Side-chain substitutions in a minibinder against a Psychroflexus TetR-family transcriptional regulator

Target sequence: MHNLLSSLRIDINSSLYLKDPESSSLGINIVKSSIDLIDLYGIEEFNFKKLAKAIGSTESSIYRYFENKHRLLLYISSLYWGIVEFQTVVQTNNMPDGMEKLMKAVETLFSTPQTKCTSFEIEGQKLRHILNSEFVKAYHHKLVDEENEAGYFSIYKRLASRLSEMIVGVNPRYMYSNSLASLIMEGSLNQYFLSEHFHNLTDCHSKDNLYEFYKDLLTKTLTS

Starting binder, 64 residues: MREGYTLEEVEERAREVYQEYEDQKRYVEALGGGASQEDKDKLLNLEADYRILQKVIKVLKANQ

A model of the two together, with the target as the first chain:
């Protein structure tokens, strides 16, 4: 994947922006610099005034692309999940149903996203780090039902549905495939957050630890 | 893609996914309001898979 041309476009819901950020160098810089600033300051301290200063532009120019920072956070979140979905499909689409396919998807979910092939030229580790701490704020928002109806979480939901289908592919009699899939999705972010901030609440301090933990859990749950 | 996955192999896989998508689409349409959420989600996933494989094909052709 990282050997592809640097023009991979993730199909993000166009209702999240007013003007396509990938349509201009300013739009690309808005997204790239937003990721850097949100990673540095967190979403609460981030604002379009700081962004405008950092990129040598105006708040007015930024508002031409995004209505507010919440929509920008949702766009960044969609970019993350879109890259993960892309990698998951590429890595698993030619595999038969079974534990190997499921574990390949799980491994992909826990890996650093391959962002170097996108227009934004961002570090995948930064993008995941933002999601680890900020996606809950994008997702657990007072307008979540309206935003869900508008399709703002469609990529996230498709990825969870893919995991659920793979779980059924391992064990068609398993009754909680959707719940287990969402647990895996949540774990992909939360275990890294725990490792960084509440060290003693997890045994998983690396991708390999997390992979082996979920392999043990899924094997015992689905094949016992 | 796994090692050894060629443009021809991805193109063949994309054709298989497209056929699965068309079959699922007809199935969901035949059920009308009776289609389950799982049936509809499968259709959405097949559509997304096809779009992703088409992007891979485009990139592989550009690298030839």
């Amino acid at each position: 994947m990282h050997n592809l041309l640097s023009s991979l476009r993730i199909d993000i819901n166009s209702s999240l922006y007013l003007k396509d950020p990938e349509s201009s160098s300013l739009g690309i810089n808005i997204v790239k610099s937003s990721i850097d600033l949100i990673d540095l300051y967190g979403i609460e301290e981030f604002n379009f005034k700081k962004l405008a200063k950092a990129i040598g532009s105006t708040e007015s120019s930024i508002y031409r692309y995004f209505e507010n920072k919440h929509r920008l956070l949702l766009y960044i979140s969609s970019l993350y999940w879109g890259i993960v979905e892309f990698q998951t499909v590429v890595q698993t689409n030619n595999m038969p149903d079974g534990m190997e396919k499921l574990m390949k998807a799980v491994e992909t979910l826990f890996s650093t996203p391959q962002t170097k092939c996108t227009s934004f030229e961002i570090e995948g580790q930064k993008l995941r780090h933002i999601l680890n701490s900020e996606f809950v704020k994008a997702y657990h928002h007072k307008l979540v039902d309206e935003e869900n109806e508008a399709g703002y979480f469609s990529i996230y939901k498709r990825l969870a549905s893919r995991l659920s289908e793979m779980i059924v592919g391992v064990n068609p009699r398993y009754m909680y495939s959707n719940s287990l899939a969402s647990l895996i999705m949540e774990g992909s972010l939360n275990q890294y957050f725990l490792s960084e901030h509440f060290h003693n609440l997890t045994d998983c301090h690396s991708k390999d630890n997390l992979y082996e933990f979920y392999k043990d859990l899924l094997t015992k749950t689905l094949t016992s | 893609m796994r090692e050894g996955y060629t443009l021809e192999e991805v193109e063949e896989r994309a054709r298989e996914v497209y056929q699965e998508y068309e079959d699922q689409k007809r199935y969901v349409e035949a059920l009308g309001g009776g289609a389950s959420q799982e049936d509809k989600d499968k259709l959405l996933n097949l559509e997304a898979d096809y779009r992703i494989l088409q992007k891979v094909i485009k990139v592989l052709k550009a690298n030839q």

The site on this TetR-family regulator combined a hydrophobic patch (F86, V89, V90), the neighbouring loop residues N93 and N94, a polar helical face (R158, S161, R162, E165) and the N-terminal segment. The starting binder met it mainly through helix 2. Nothing was assayed; all structures and effects on binding were computed.

The first variant carried M1Q, R2I, N45Y and V59K. Here predicted binding fell sharply. Binder M1 had rested on target V90, while N45 had hydrogen-bonded to target S161 and E165 and lain against R162. Tyrosine may have been too bulky there, but the variant could not be placed reliably, leaving the cause open.

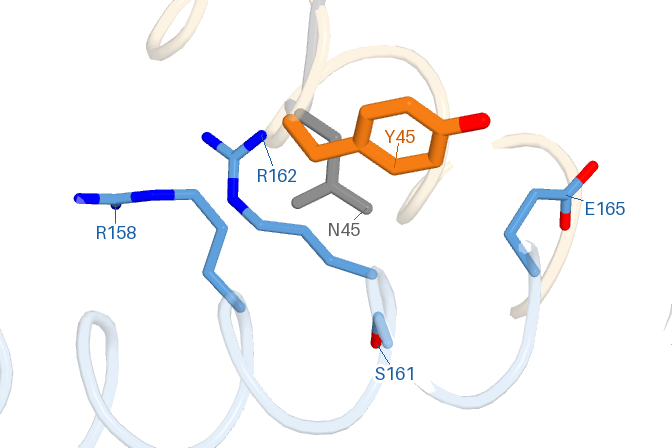
N45Y near target R158, S161, R162 and E165, with the old side chain gray, the new one orange and target residues blue. Throughout, dashed lines are the polar contacts of just the one model drawn; the text follows the consensus of the predictions, so the two can differ.

In silico, R2K, N45L and A48I lowered affinity. Leucine 45 lay against target R158, S161 and R162 but could not make asparagine's hydrogen bonds, a plausible cost on so polar a face. Isoleucine 48 kept alanine's contact with target R158, and lysine 2 found no lasting partner.

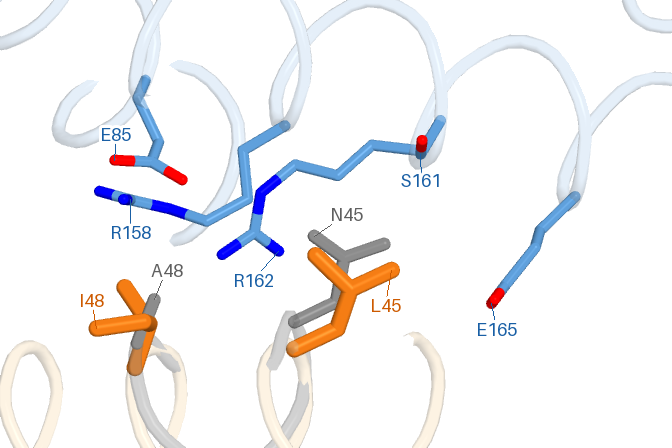
N45L and A48I near target R158, S161, R162 and E165.

E38K, D41Y and A62V registered a predicted affinity gain, and this variant became the parent sequence. Aspartate 41 had only grazed the target, whereas tyrosine lay along target K157, R158 and S161 and hydrogen-bonded to K157. Valine 62 reached target L4, and lysine 38 brushed target E165 and V168. Binder N45 switched its hydrogen bonds to target R162 and the R158 backbone. The added packing probably helped, though no substitution was tested alone.

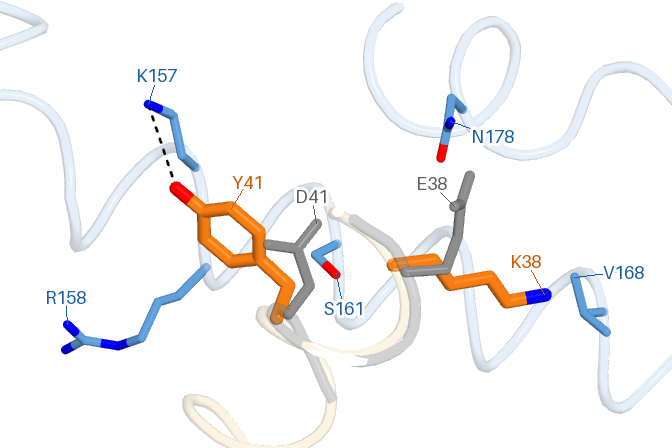
D41Y and E38K near target K157, R158, S161 and V168.

With N45A, R51Y, L53M and V59I, the binder was predicted to grip far worse, and no dependable complex emerged. Alanine could not supply asparagine 45's hydrogen bonds to target R158 and R162, which may have mattered. The other substitutions altered residues beside target D11, N93 and L5 and could also have contributed.

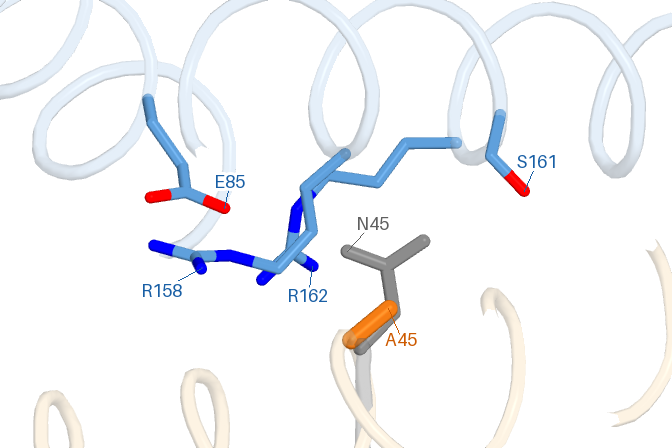
N45A near target E85, R158, S161 and R162.

Under M1Y, K42R and A48R, computed affinity moved downward. Alanine 48 had made little contact; arginine formed salt bridges with target D11 and E85 but also approached target R158, where repulsion may have offset them. Tyrosine 1 rested on target V90, and arginine 42 only skimmed target E165.

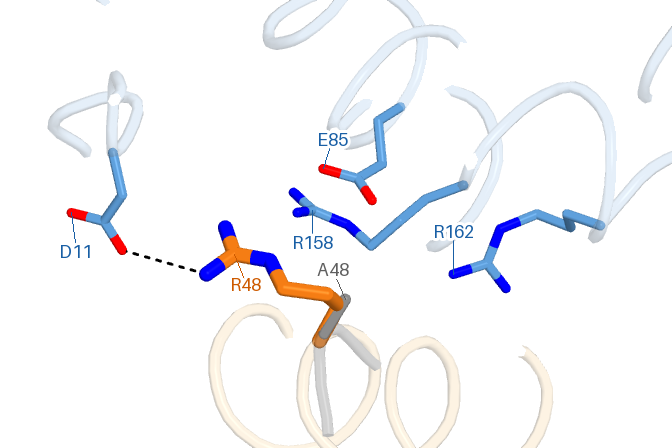
A48R near target D11, E85, R158 and R162.

Next came A48I, D49W, I52T and V59M. Here modelled binding dropped steeply, and the binder's placement was uncertain. In the parent sequence, D49 had formed a salt bridge with target R162, and I52 had nestled against target E85, F86 and V89. Removing that charge while making position 52 smaller and more polar may have undermined the centre of the interface.

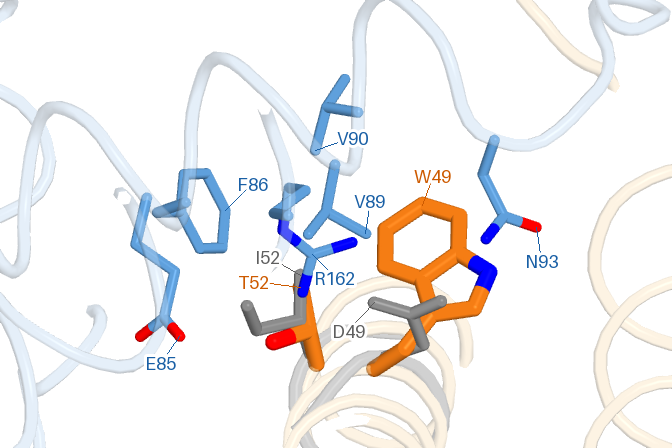
D49W and I52T, overlaid on the earlier pose, near target F86, V89 and R162.

In silico, R2E, A48L, V59L and N63M greatly reduced affinity. Leucine 59 extended from target L5 to L4 and L8, methionine 63 traded target M1 for L4, and leucine 48 met target E85. However, position 2 left target V90, binder I52 left target E85, and binder Y41 lost its hydrogen bond to target K157. The new packing apparently did not repay those losses.

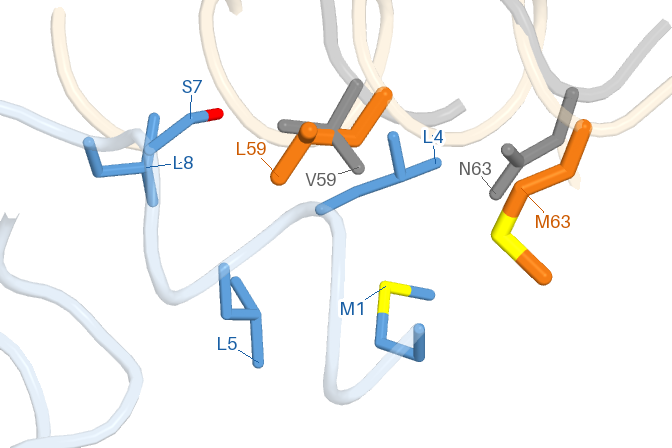
V59L and N63M near target M1, L4, L5 and L8.

R13V, K55N and V59P registered a large predicted affinity loss. Asparagine 55 lost lysine's salt bridge to target D11 and hydrogen bond to the R9 backbone, and valine 13 lost arginine's bond to the target N93 backbone. Proline 59 left target L5 and may have distorted helix 2. The binder shifted, drawing its Y41 away from target K157 and R158.

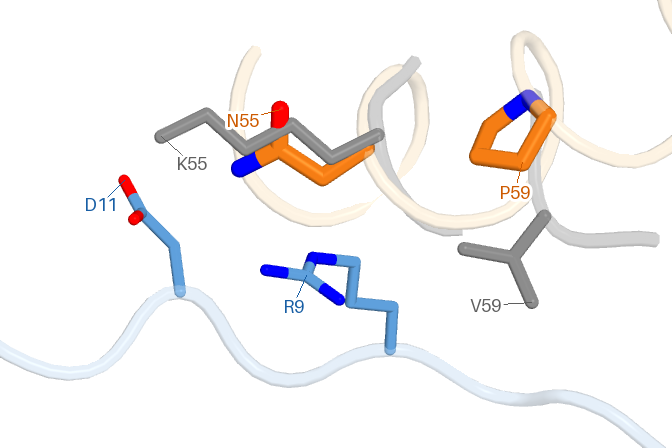
K55N and V59P near target R9 and D11, with the old binder overlaid on the new pose.

With R13H, V17M, K38R and Y41W, the expected grip was much weaker. Tryptophan 41 covered the same residues as tyrosine but lacked its hydrogen bond to target K157, and histidine 13 exchanged a bond to target N93 for contact with N94. Arginine 38 gained a salt bridge to target E165, while methionine 17 stayed off the interface. These contacts did not readily explain so large a drop.

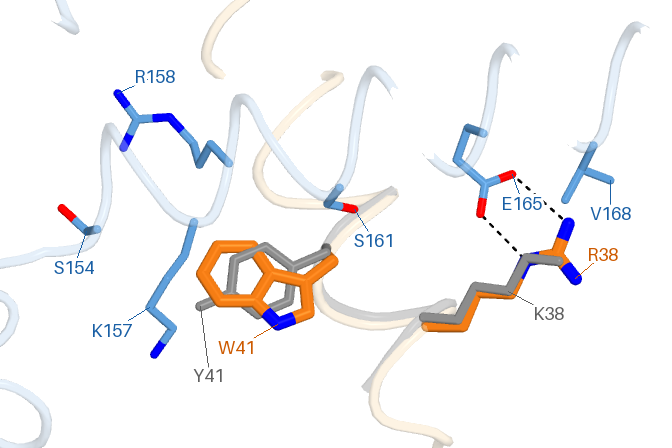
Y41W and K38R near target K157, R158, S161 and E165.

Under V17Y, K38L, L53N and K55W, predicted affinity moved far downward. Tryptophan 55 lay against target L8, F86 and C117, giving up lysine's polar links to R9 and D11. Asparagine 53 gained a hydrogen bond to target N93, and positions 17 and 38 made only glancing contact. The binder also shifted, separating its D49 from target V89, perhaps to accommodate the large ring.

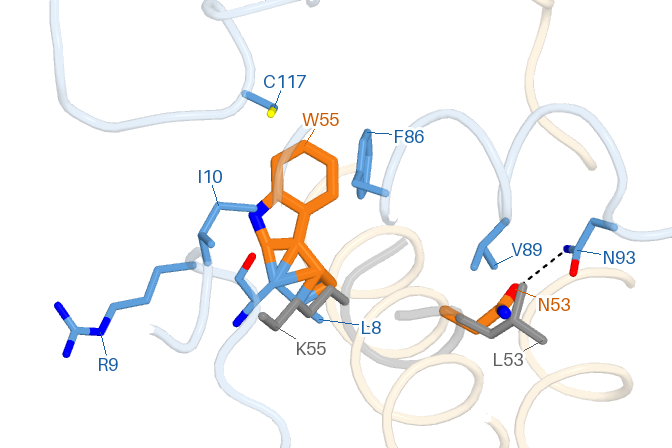
K55W and L53N near target L8, R9, F86, N93 and C117.

The next variant combined M1F, Y41Q and L44F. Here computed binding fell heavily. Of tyrosine 41's partners, glutamine kept only target S161. Phenylalanine 44 scarcely reached target R158, where leucine had rested, and phenylalanine 1 remained loose. Binder N45 exchanged its bonds to target R158 and R162 for one to S161. Poorer coverage of the target K157 and R158 side chains was a likely cost.

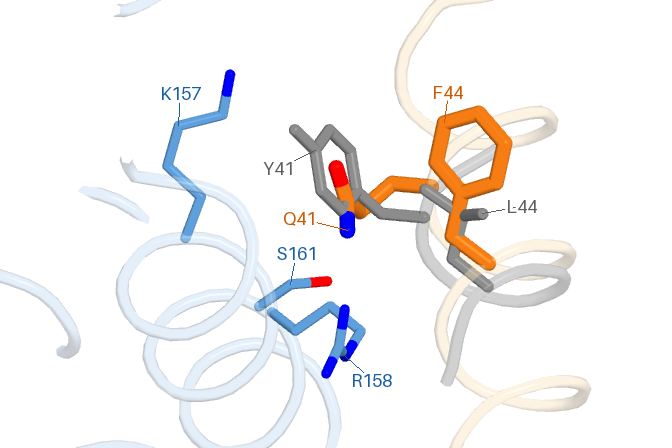
Y41Q and L44F near target K157, R158 and S161.

In silico, Y5F, N45L and K55W cut affinity severely. Leucine 45 sat on the target's polar helix without hydrogen bonds. Tryptophan 55 bonded to the target S7 backbone and contacted L8 and F86, but the D11 salt bridge was gone. Phenylalanine 5 settled against target N94. Hydrophobic contact seemed a poor replacement for polar pairing at 45 and 55.

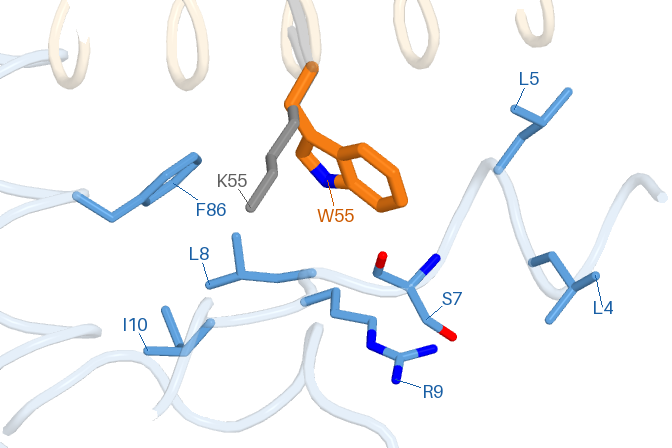
K55W near target S7, L8, R9 and F86.

M1Y, D49R and L53F registered a steep predicted loss of affinity. Reversing the charge at 49 removed the salt bridge to target R162 and loosened contact with V89, suggesting that aspartate suited this spot. Tyrosine 1 had no stable contact, although phenylalanine 53 gained packing against target V89 and N93.

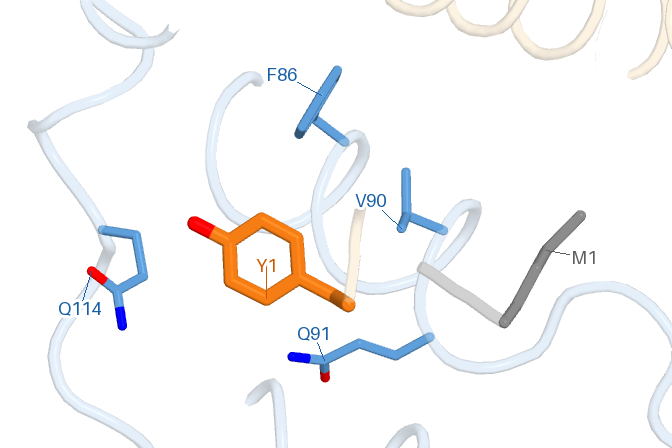
M1Y near target F86, V90, Q91 and Q114, with the old binder overlaid on the new pose.

With R13E, V17I, K42V and L44I, the modelled grip was weaker. Glutamate 13 replaced arginine's bond to the target N93 backbone with hydrogen bonds to N93 and N94. Isoleucine 44 still met target R158, valine 42 grazed target E165, and isoleucine 17 stayed clear. The contacts offered no obvious cause.

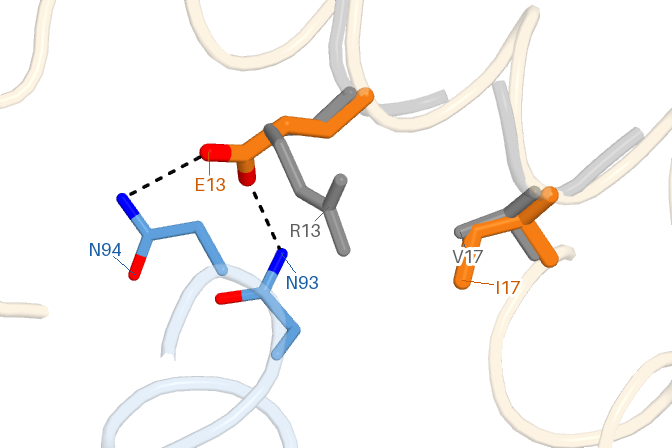
R13E and V17I near target N93 and N94.

Under K38F, N45D and R51N, expected affinity moved sharply downward, with no trustworthy binding arrangement. Positions 38 and 51 had been peripheral, whereas asparagine 45 had bonded to target R162 and the R158 backbone. Aspartate is similar in size but lacks the amide hydrogen-bond donor, and its charge may have been unwelcome near target E165.

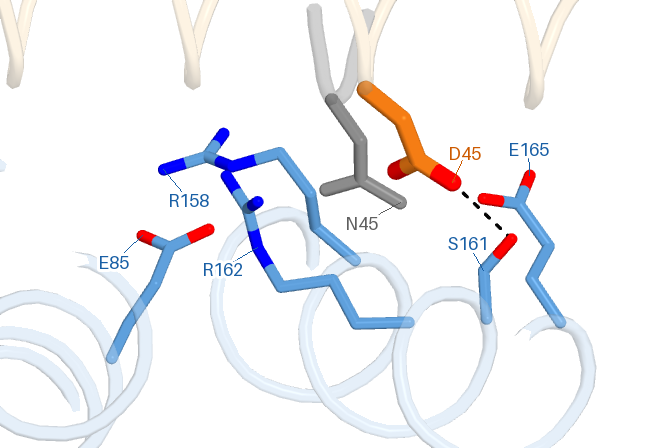
N45D near target E85, R158, R162 and E165.

Another variant carried R2W, Y5F, R13N and K42H. Here predicted binding rose, and it became the parent sequence. Arginine 2 had rested on target V90; tryptophan instead spread over target L5, L8, F86 and K116, while binder M1 gained target F86, Q87 and Q114. Histidine 42 hydrogen-bonded to target E165, where lysine had lacked a partner. Asparagine 13 bonded to target N93, and phenylalanine 5 stayed marginal. Burial of hydrophobic surface and the new bond plausibly helped, but their shares were not separable.

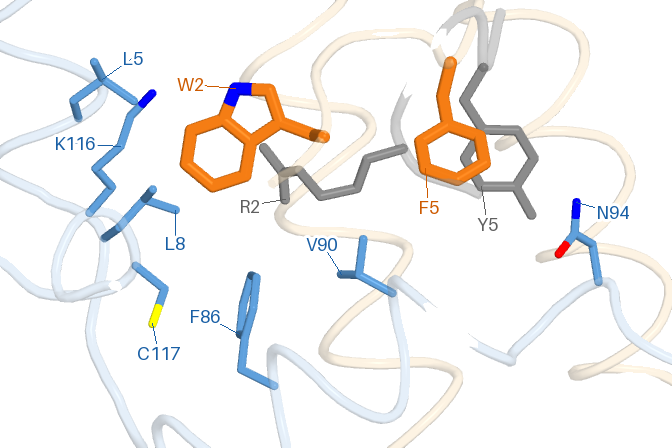
R2W and Y5F near target L5, L8, F86, V90 and K116.

The best design overall combined E38K, D41Y and A62V with R2W, Y5F, R13N and K42H. It was predicted to bind better than the start, with a confidently modelled interface.

Final sequence: MWEGFTLEEVEENAREVYQEYEDQKRYVEALGGGASQKDKYHLLNLEADYRILQKVIKVLKVNQ

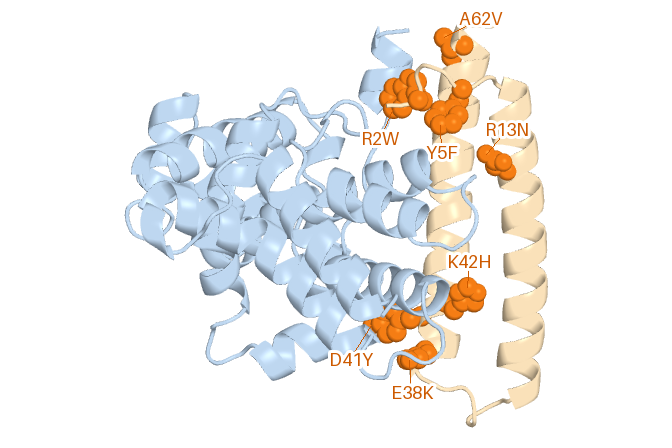
The final complex, with the target pale blue, the binder pale orange and side chains that differ from the start as orange spheres.

The predictions favored a binder whose helix 2 held specific polar partners: an amide at 45 for target R162 and the R158 backbone, an acid at 49 for target R162, and lysine at 55 for target D11 and the R9 backbone. Around these, binder I52 and V56 covered target F86, V59 and V62 met the target's N-terminal leucines, and Y41 and L44 lay along target R158. The favored design also placed M1 and W2 over the target F86 region, with H42 hydrogen-bonding to target E165 and N13 to target N93.

Because substitutions always came in groups, preferences at single positions remained inferences. On that basis, the predictions favored keeping binder Y41, N45, D49, K55 and V59, avoiding larger side chains at 48, and adding hydrophobic contact at the edges of the site without giving up the polar pairs at 45, 49 and 55.